# Designing an antibody against a Micromonospora sigma-70 domain protein

The target is an RNA polymerase sigma-70 region 2 domain-containing protein from Micromonospora.

Target sequence: MRPRRGRTKNADGGALTDAELIAWSAQDPEIFSAIIDRHARRVHRRLARRLGVPAADELVAETFLTAFRLRHRFDITQADARPWLDGLATELANQYRAAGRN

Starting antibody Fv, with heavy (HC) and light (LC) chains each numbered sequentially: VH: QVQLQQSGPRLVRPSQTLSLTCAISGDSISSSLTKWSWIRQSPSRGLEWLGRTYYIERWRNDYAVSVKSRITVNPDTSRNQFTLQLNSVTPEDTALYYCARRHLTRGQGSVSAFDYWGQGTLVTVSS VL: QSALTQPASVSGSPGQSITISCTGTSSDVGRFDNVNWYQQHPDKAPKVLLYEVSKRPSGVSSRFSGSKSGNTASLTISGLQAEDQADYHCSSAALDSAIVFGGGTKLTVL

The predicted pose of the binder on its target:
Amino acid sequence: MRPRRGRTKNADGGALTDAELIAWSAQDPEIFSAIIDRHARRVHRRLARRLGVPAADELVAETFLTAFRLRHRFDITQADARPWLDGLATELANQYRAAGRN
Amino acid sequence: QVQLQQSGPRLVRPSQTLSLTCAISGDSISSSLTKWSWIRQSPSRGLEWLGRTYYIERWRNDYAVSVKSRITVNPDTSRNQFTLQLNSVTPEDTALYYCARRHLTRGQGSVSAFDYWGQGTLVTVSS
Amino acid sequence: QSALTQPASVSGSPGQSITISCTGTSSDVGRFDNVNWYQQHPDKAPKVLLYEVSKRPSGVSSRFSGSKSGNTASLTISGLQAEDQADYHCSSAALDSAIVFGGGTKLTVL
Repeated sequence: MRPRRGRTKNADGGALTDAELIAWSAQDPEIFSAIIDRHARRVHRRLARRLGVPAADELVAETFLTAFRLRHRFDITQADARPWLDGLATELANQYRAAGRN
Repeated sequence: QVQLQQSGPRLVRPSQTLSLTCAISGDSISSSLTKWSWIRQSPSRGLEWLGRTYYIERWRNDYAVSVKSRITVNPDTSRNQFTLQLNSVTPEDTALYYCARRHLTRGQGSVSAFDYWGQGTLVTVSS
Repeated sequence: QSALTQPASVSGSPGQSITISCTGTSSDVGRFDNVNWYQQHPDKAPKVLLYEVSKRPSGVSSRFSGSKSGNTASLTISGLQAEDQADYHCSSAALDSAIVFGGGTKLTVL
């Protein structure tokens, strides 16, 4: 049996895209927490593979804080925010390494 | 078609908990396009948004700073209703309490207004 | 978190135009386009009049129009009618609270 790839469905019968959530967060900032809920585990795992768990614990929060601050720059025609979030995480990981931390 | 029906006691003593219920027909409490709020109205303060519950990926709550330490808003999916609990009430909590729906339109990216309201419940807090 | 500022009352004669202001801050009205207006007749729940500054729901007369500049939103009622006598409330999305309301305006039609 193949694993499901869809997002959690709402009562309306359709999953909300990352783009919809990010767009609505411009007028209702609390909605951005759904992006964190969707992607934090994957982003943490990506950071941990590169820098180890203690650094990942620290940088995952900074990744989503940065994403929130820059959410107006997200291209809402792209339904999937994973490439954008991965880019932000990679940039923070590079900065972490350049500062000589762990 | 959407209807919000309120119930609950109209008289509450100081220091007790104010509890109200809003039953929903014509819509689902679990709809990701809707947020379910409590709003109160008094002559001295006008309309005051208190808090909300909604389902996006999980159940979520937001509360007004002024009541955040005393308020709980809970969904009840089996009965298609949501509740207000406001602890440690004082006479300043005397108000007309409304439940209300805020509906979002898919694909617009904009937040809509409170389009359906309950009938209102006047709650008096006094000895 | 402070309520949005509205005049306590306004008045006008049938056929005139009147404007009700709603002033907030850069953290609410000045930041968000989710600025709404509600009409409330005595003993009734509020009814949506305008949403997203200027959009009218189906069934709301084009005599009601809205605009926003800086931190101030405005509701204009043209061709004033006796039935317009009511309380009017504005609301806005806000950074520190999901929604903030104005203090309300009583409109009297003379």

Every structure and binding effect described here is a computed prediction, and none has been measured.

Round 1. LC Ser97Thr adds a methyl group to a CDR-L3 serine that has no steady contact with the target. How does this change look for binding? Prediction: Poor; binding deteriorates. The variant has no reliable bound pose, so the cause is unclear. The starting design remains the running best.

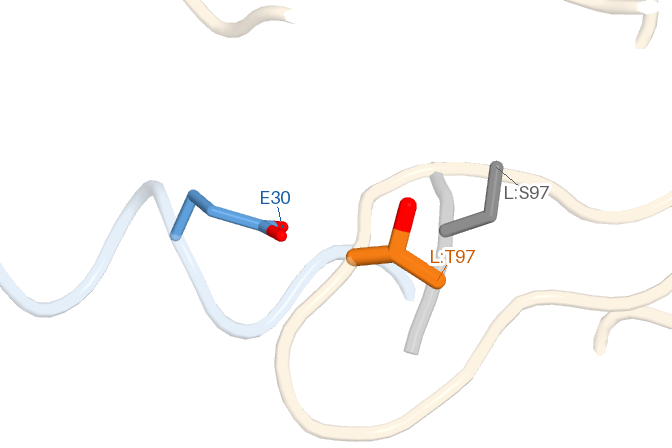
LC Ser97Thr near target Glu30, with the old side chain in gray, the new one in orange and the target in blue. Throughout, dashed lines are the polar contacts of just the one model drawn; the description keeps to bonds found in a majority of the models.

Round 2. HC Glu57Ser shortens a CDR-H2 residue that hydrogen-bonds to target Thr8 and rests against target Arg38, forming a salt bridge with it. Does this compromise binding relative to the running best? Prediction: Yes, it does. The complex cannot be placed with confidence, but a small, neutral serine would give up the salt bridge, a likely reason for the loss.

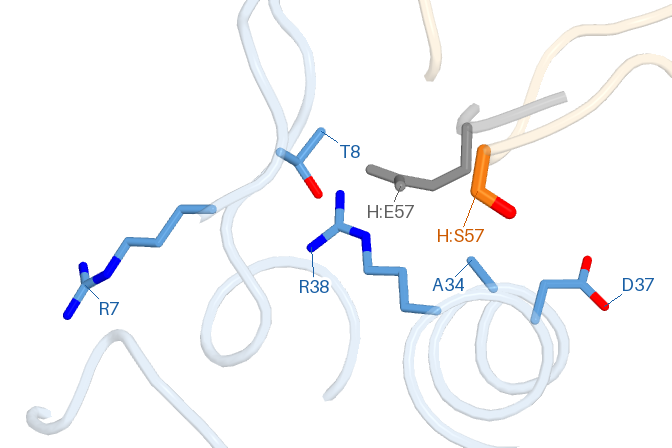
HC Glu57Ser with target Arg7, Thr8, Ala34, Asp37 and Arg38.

Round 3. In CDR-H1, HC Ser31 hydrogen-bonds to target Asp12. Is HC Ser31Ala good or bad for binding? Prediction: Very bad. No dependable pose emerges. Alanine has no hydroxyl to offer the aspartate, which suggests that this polar contact helps hold the starting design in place.

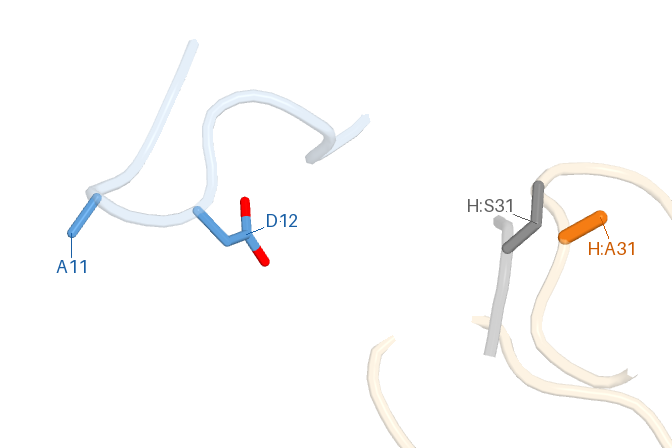
HC Ser31Ala with target Ala11 and Asp12.

Round 4. HC Tyr54Ala removes an aromatic ring in CDR-H2 that only grazes target Glu30. Does the variant bind less well than the running best? Prediction: Yes, less well. Its pose is uncertain, and so faint a contact hardly explains the decline. The ring may instead support the shape of its own loop.

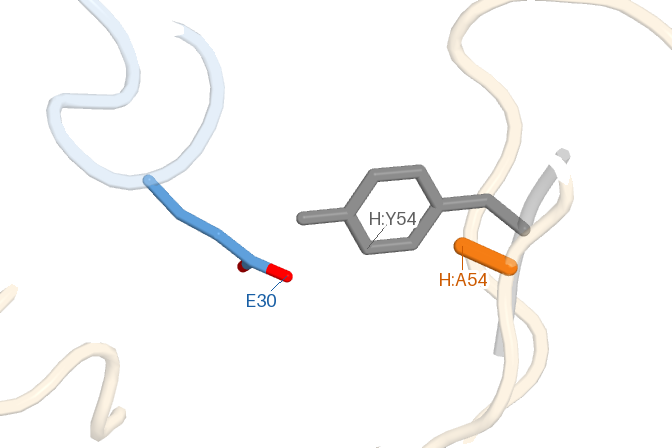
HC Tyr54Ala with target Glu30.

Round 5. HC Ser32 sits against target Asn10 and hydrogen-bonds to both it and Asp12. How does HC Ser32Arg look for binding? Prediction: Unfavorable; binding weakens. The new contacts cannot be read reliably. Arginine could in principle pair with the aspartate, but it may be too long for a spot where serine fits closely.

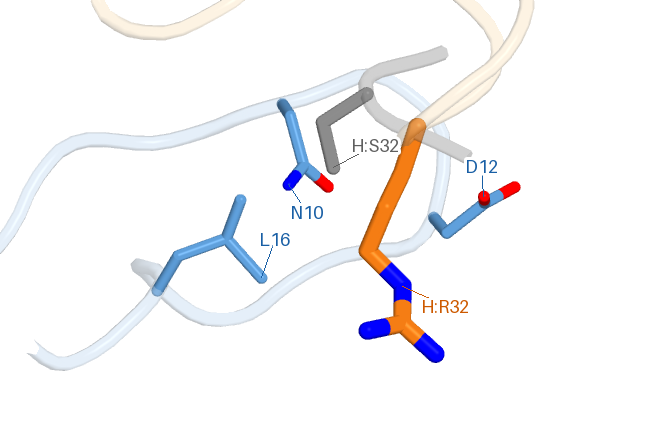
HC Ser32Arg with target Asn10, Asp12 and Leu16.

Round 6. HC Glu57Tyr puts an aromatic ring in place of the acid that engages target Thr8 and Arg38. Does it compromise binding? Prediction: Yes, severely. There is no trustworthy pose to inspect. Small serine and large tyrosine both fall short here, pointing to the missing negative charge more than to size.

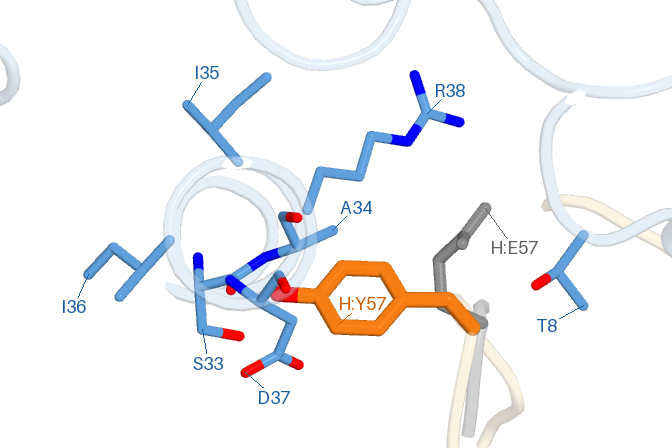
HC Glu57Tyr laid onto the earlier design's pose, with target residues including Thr8, Ala34, Asp37 and Arg38.

Round 7. HC Ile56Leu moves the branch point of a CDR-H2 side chain that brushes target Leu16, Leu21 and Ala34. Good or bad for binding? Prediction: Neither; binding is about the same. Leucine nestles against target Ile31 and Ala34 as the pose shifts. HC Lys35 gains a salt bridge to target Glu30 and LC Glu52 a hydrogen bond to target Gln27, while CDR-H1 loses contacts with target Asn10, Asp12 and Ile31. Gains and losses seem to cancel, and the change is not kept.

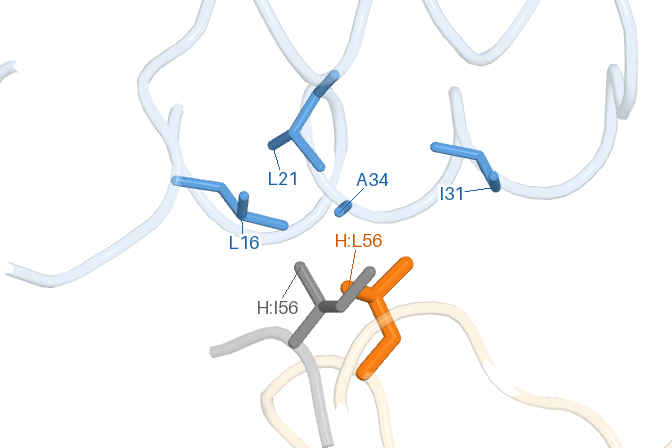
HC Ile56Leu with target Leu16, Leu21, Ile31 and Ala34.

Round 8. LC Ala93Lys places a long, positive side chain in CDR-L3, where alanine just reaches target Gln27. Does this variant bind less well than the running best? Prediction: No, it binds better. The lysine lies against target Asp28 and forms salt bridges with it and Glu30. HC Lys35 also pairs with target Glu30, although HC Arg52 loses its bridge to target Asp28 and HC Ser32 its hydrogen bond to target Asn10. Matching this acidic patch with a positive charge probably outweighs those losses. The change carries forward.

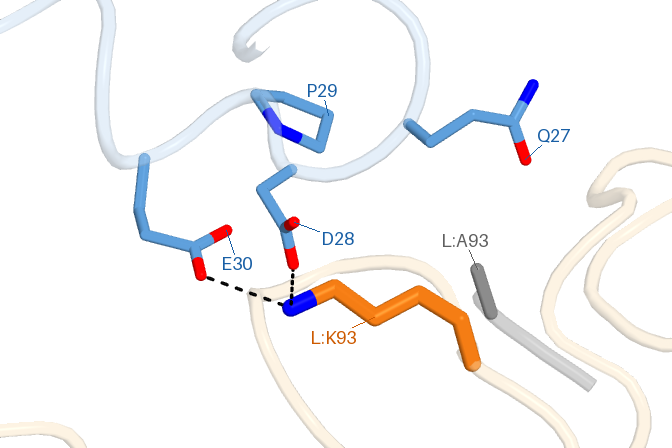
LC Ala93Lys with target Gln27, Asp28, Pro29 and Glu30.

Round 9. In the new running best, HC Glu57 touches target Thr8 and Arg38 and keeps its salt bridge to the arginine. How does HC Glu57Ser look in this setting? Prediction: Very poor; binding drops sharply. No convincing pose is found. The added light-chain lysine apparently cannot make up for losing this separate charge pair.

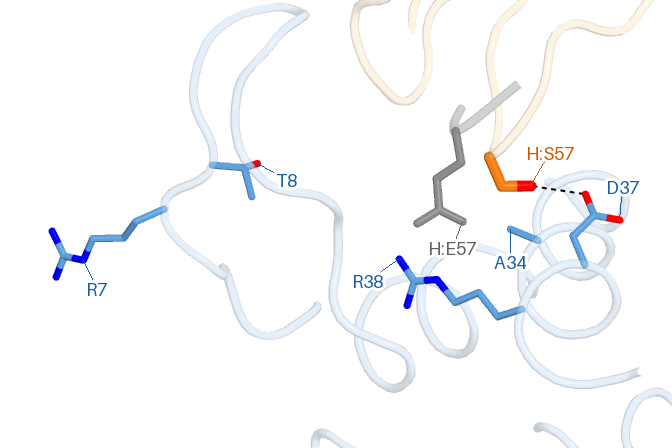
HC Glu57Ser beside target Arg7, Thr8, Ala34, Asp37 and Arg38.

Round 10. LC Asp33Asn neutralizes a CDR-L1 residue whose backbone hydrogen-bonds to target Gln27. Does binding suffer relative to the running best? Prediction: No, it improves. The backbone bond persists, and HC Arg106 now leans on target Trp24. The local contacts do not explain the gain, though shedding a negative charge may ease repulsion from the target's acidic surface. This change joins LC Ala93Lys in the running best.

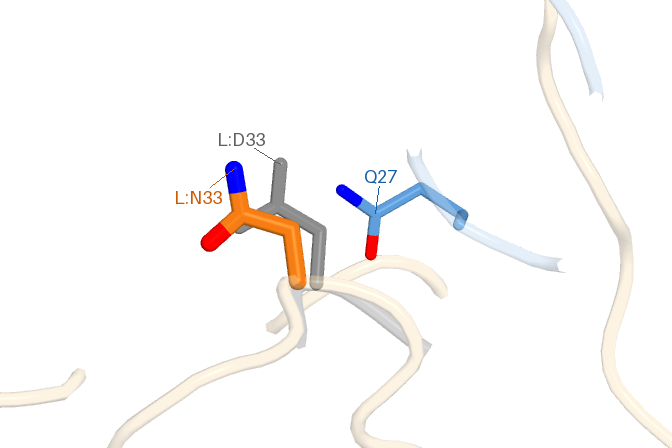
LC Asp33Asn with target Gln27.

Round 11. LC Asp96Arg reverses the charge of a CDR-L3 residue with no lasting target contact. Is that good or bad for binding? Prediction: Bad, by a wide margin. Arginine finds no steady partner either, and the pose moves. HC Glu57 picks up target Ala34, but HC Leu33 leaves target Trp24 and HC Lys35 loses target Glu30 and Ile31. The harm looks indirect, and extra positive charge alone seems insufficient against this target.

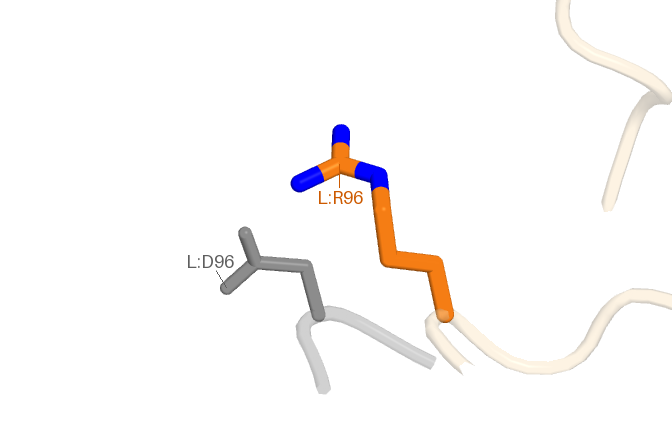
LC Asp96Arg, with no target residue close enough to draw.

Round 12. HC Gly109 in CDR-H3 skims target Ala23 and Trp24. Does the HC Gly109Asp variant bind less well than the running best? Prediction: Yes, far less well. Aspartate makes no stable target contact, and the antibody shifts. LC Lys93 gains a hydrogen bond to the backbone of target Gln27, but heavy-chain packing contacts with target Leu16, Asp28 and Ile31 are lost. The loop may need glycine's small size or flexibility, and an acid may be unwelcome near this surface.

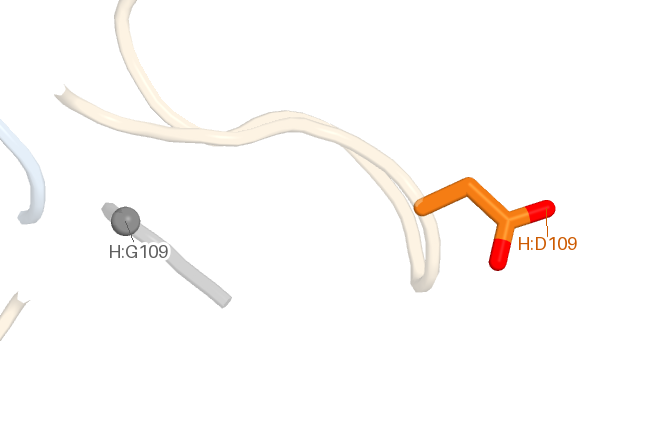
HC Gly109Asp, with the old binder laid onto the new pose and no target residue close enough to draw.

Round 13. LC Leu95Gly removes a CDR-L3 side chain that does not consistently touch the target. How does it look for binding? Prediction: Poor; binding deteriorates greatly. Glycine makes no steady contact either. Despite new packing elsewhere against target Ala34 and Gln27, HC Arg102 loses a salt bridge to target Asp28, and HC Lys35 and HC Leu104 both release target Ile31. The original leucine may brace the neighboring loops from behind.

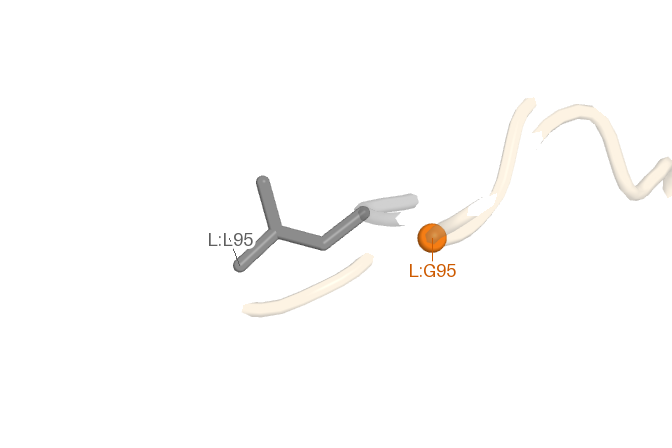
LC Leu95Gly, with no target residue near enough to show.

Round 14. HC Arg106 in CDR-H3 forms a salt bridge with target Glu20 and lies against Trp24. Does HC Arg106Phe compromise binding? Prediction: Yes, badly. The variant's placement is unresolved. Phenylalanine might still pack with tryptophan, but it cannot pair with glutamate, so the lost charge is a plausible cause.

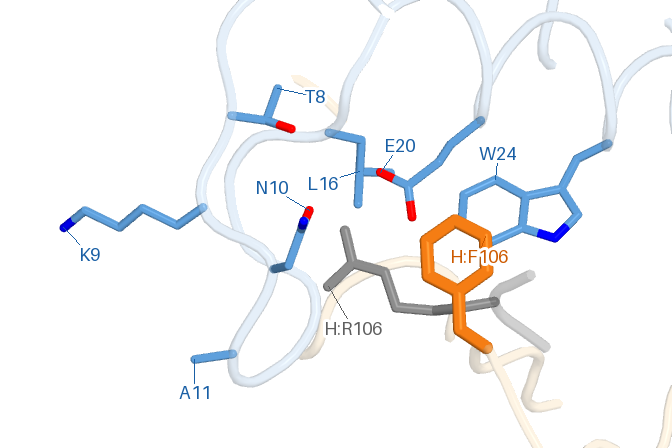
HC Arg106Phe laid onto the earlier design's pose, with target residues including Leu16, Glu20 and Trp24.

Round 15. With both light-chain changes in place, HC Glu57 still packs against target Arg38 and pairs with its charge. Is HC Glu57Ser good or bad for binding here? Prediction: Very bad. Again no reliable pose results. The same change is unfavorable in three backgrounds, which strengthens the case for this salt bridge.

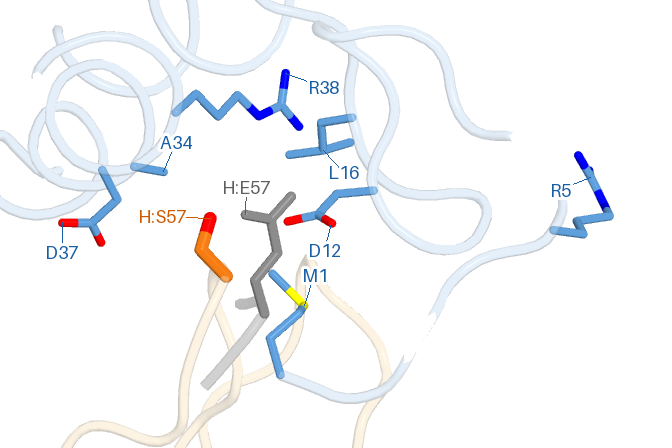
HC Glu57Ser with target residues including Ala34, Asp37 and Arg38.

Round 16. HC Lys35Met removes the charge from a CDR-H1 residue that forms salt bridges with target Asp28 and Glu30 and touches Ile31. Does this variant bind less well than the running best? Prediction: No, it binds better. Methionine only grazes target Asp28, and HC Val111 loses its contact there, but HC Arg52 regains its salt bridge to that aspartate. Target Glu30 gains a hydrogen bond from LC Ser97 and packing from HC Asp62. With LC Lys93 present, the patch may have been crowded with positive charges, so removing one could let the others settle. The change is kept.

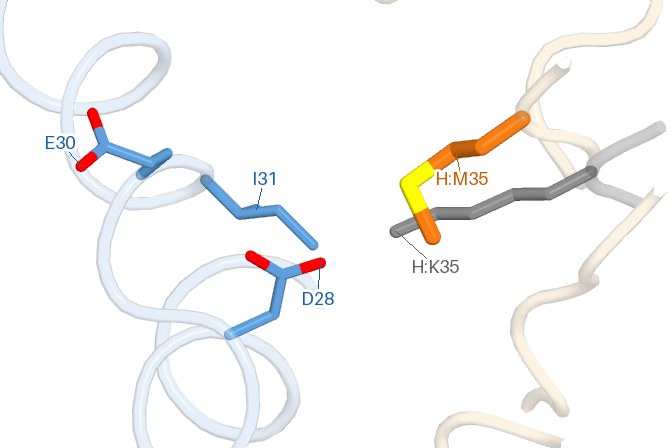
HC Lys35Met with target Asp28, Glu30 and Ile31.

The best design overall combines LC Ala93Lys, LC Asp33Asn and HC Lys35Met. It is predicted to bind far better than the start, with a confidently modelled interface.

Final sequence: VH: QVQLQQSGPRLVRPSQTLSLTCAISGDSISSSLTMWSWIRQSPSRGLEWLGRTYYIERWRNDYAVSVKSRITVNPDTSRNQFTLQLNSVTPEDTALYYCARRHLTRGQGSVSAFDYWGQGTLVTVSS VL: QSALTQPASVSGSPGQSITISCTGTSSDVGRFNNVNWYQQHPDKAPKVLLYEVSKRPSGVSSRFSGSKSGNTASLTISGLQAEDQADYHCSSKALDSAIVFGGGTKLTVL

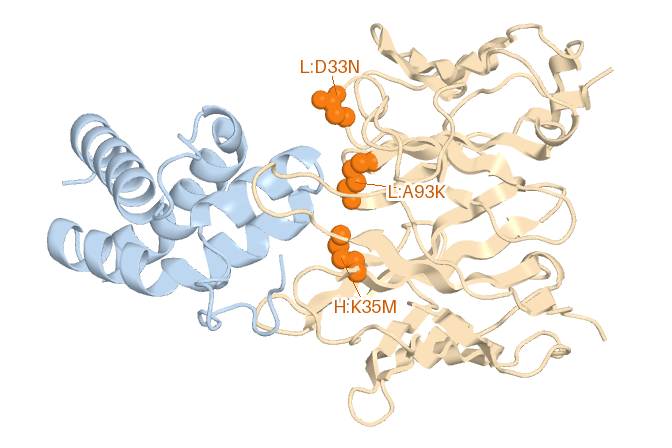
The final complex, with the target in pale blue, the binder in pale orange and the side chains that differ from the start as orange spheres.

Against this target, the predictions favor well-placed charge pairs. The changes support an acid at HC 57 for target Arg38, arginine at HC 106 for target Glu20 and Trp24, and lysine at LC 93 for target Asp28. The final model also pairs HC Arg52 with target Asp28, and HC Arg58 and HC Arg60 with target Asp37, though no round tests these positions.

Hydrophobic side chains complete the modelled interface, with HC Leu33 and HC Leu104 on target Trp24, HC Ile56 and HC Leu104 on target Ile31, and LC Phe32 on target Pro29. Leucine serves about as well at HC 56. The backbones of LC Asn33 and LC Asn34 hold target Gln27. Once LC Lys93 is in place, the predictions prefer neutral residues at LC 33 and HC 35.

They disfavor removing the charge at HC 57 or HC 106, adding an acid at HC 109, or placing arginine at HC 32 or LC 96. In the starting design, they also favor keeping serine at HC 31 and LC 97. Finally, they argue against trimming HC Tyr54 or LC Leu95, which make little or no target contact but may shape the loops that do.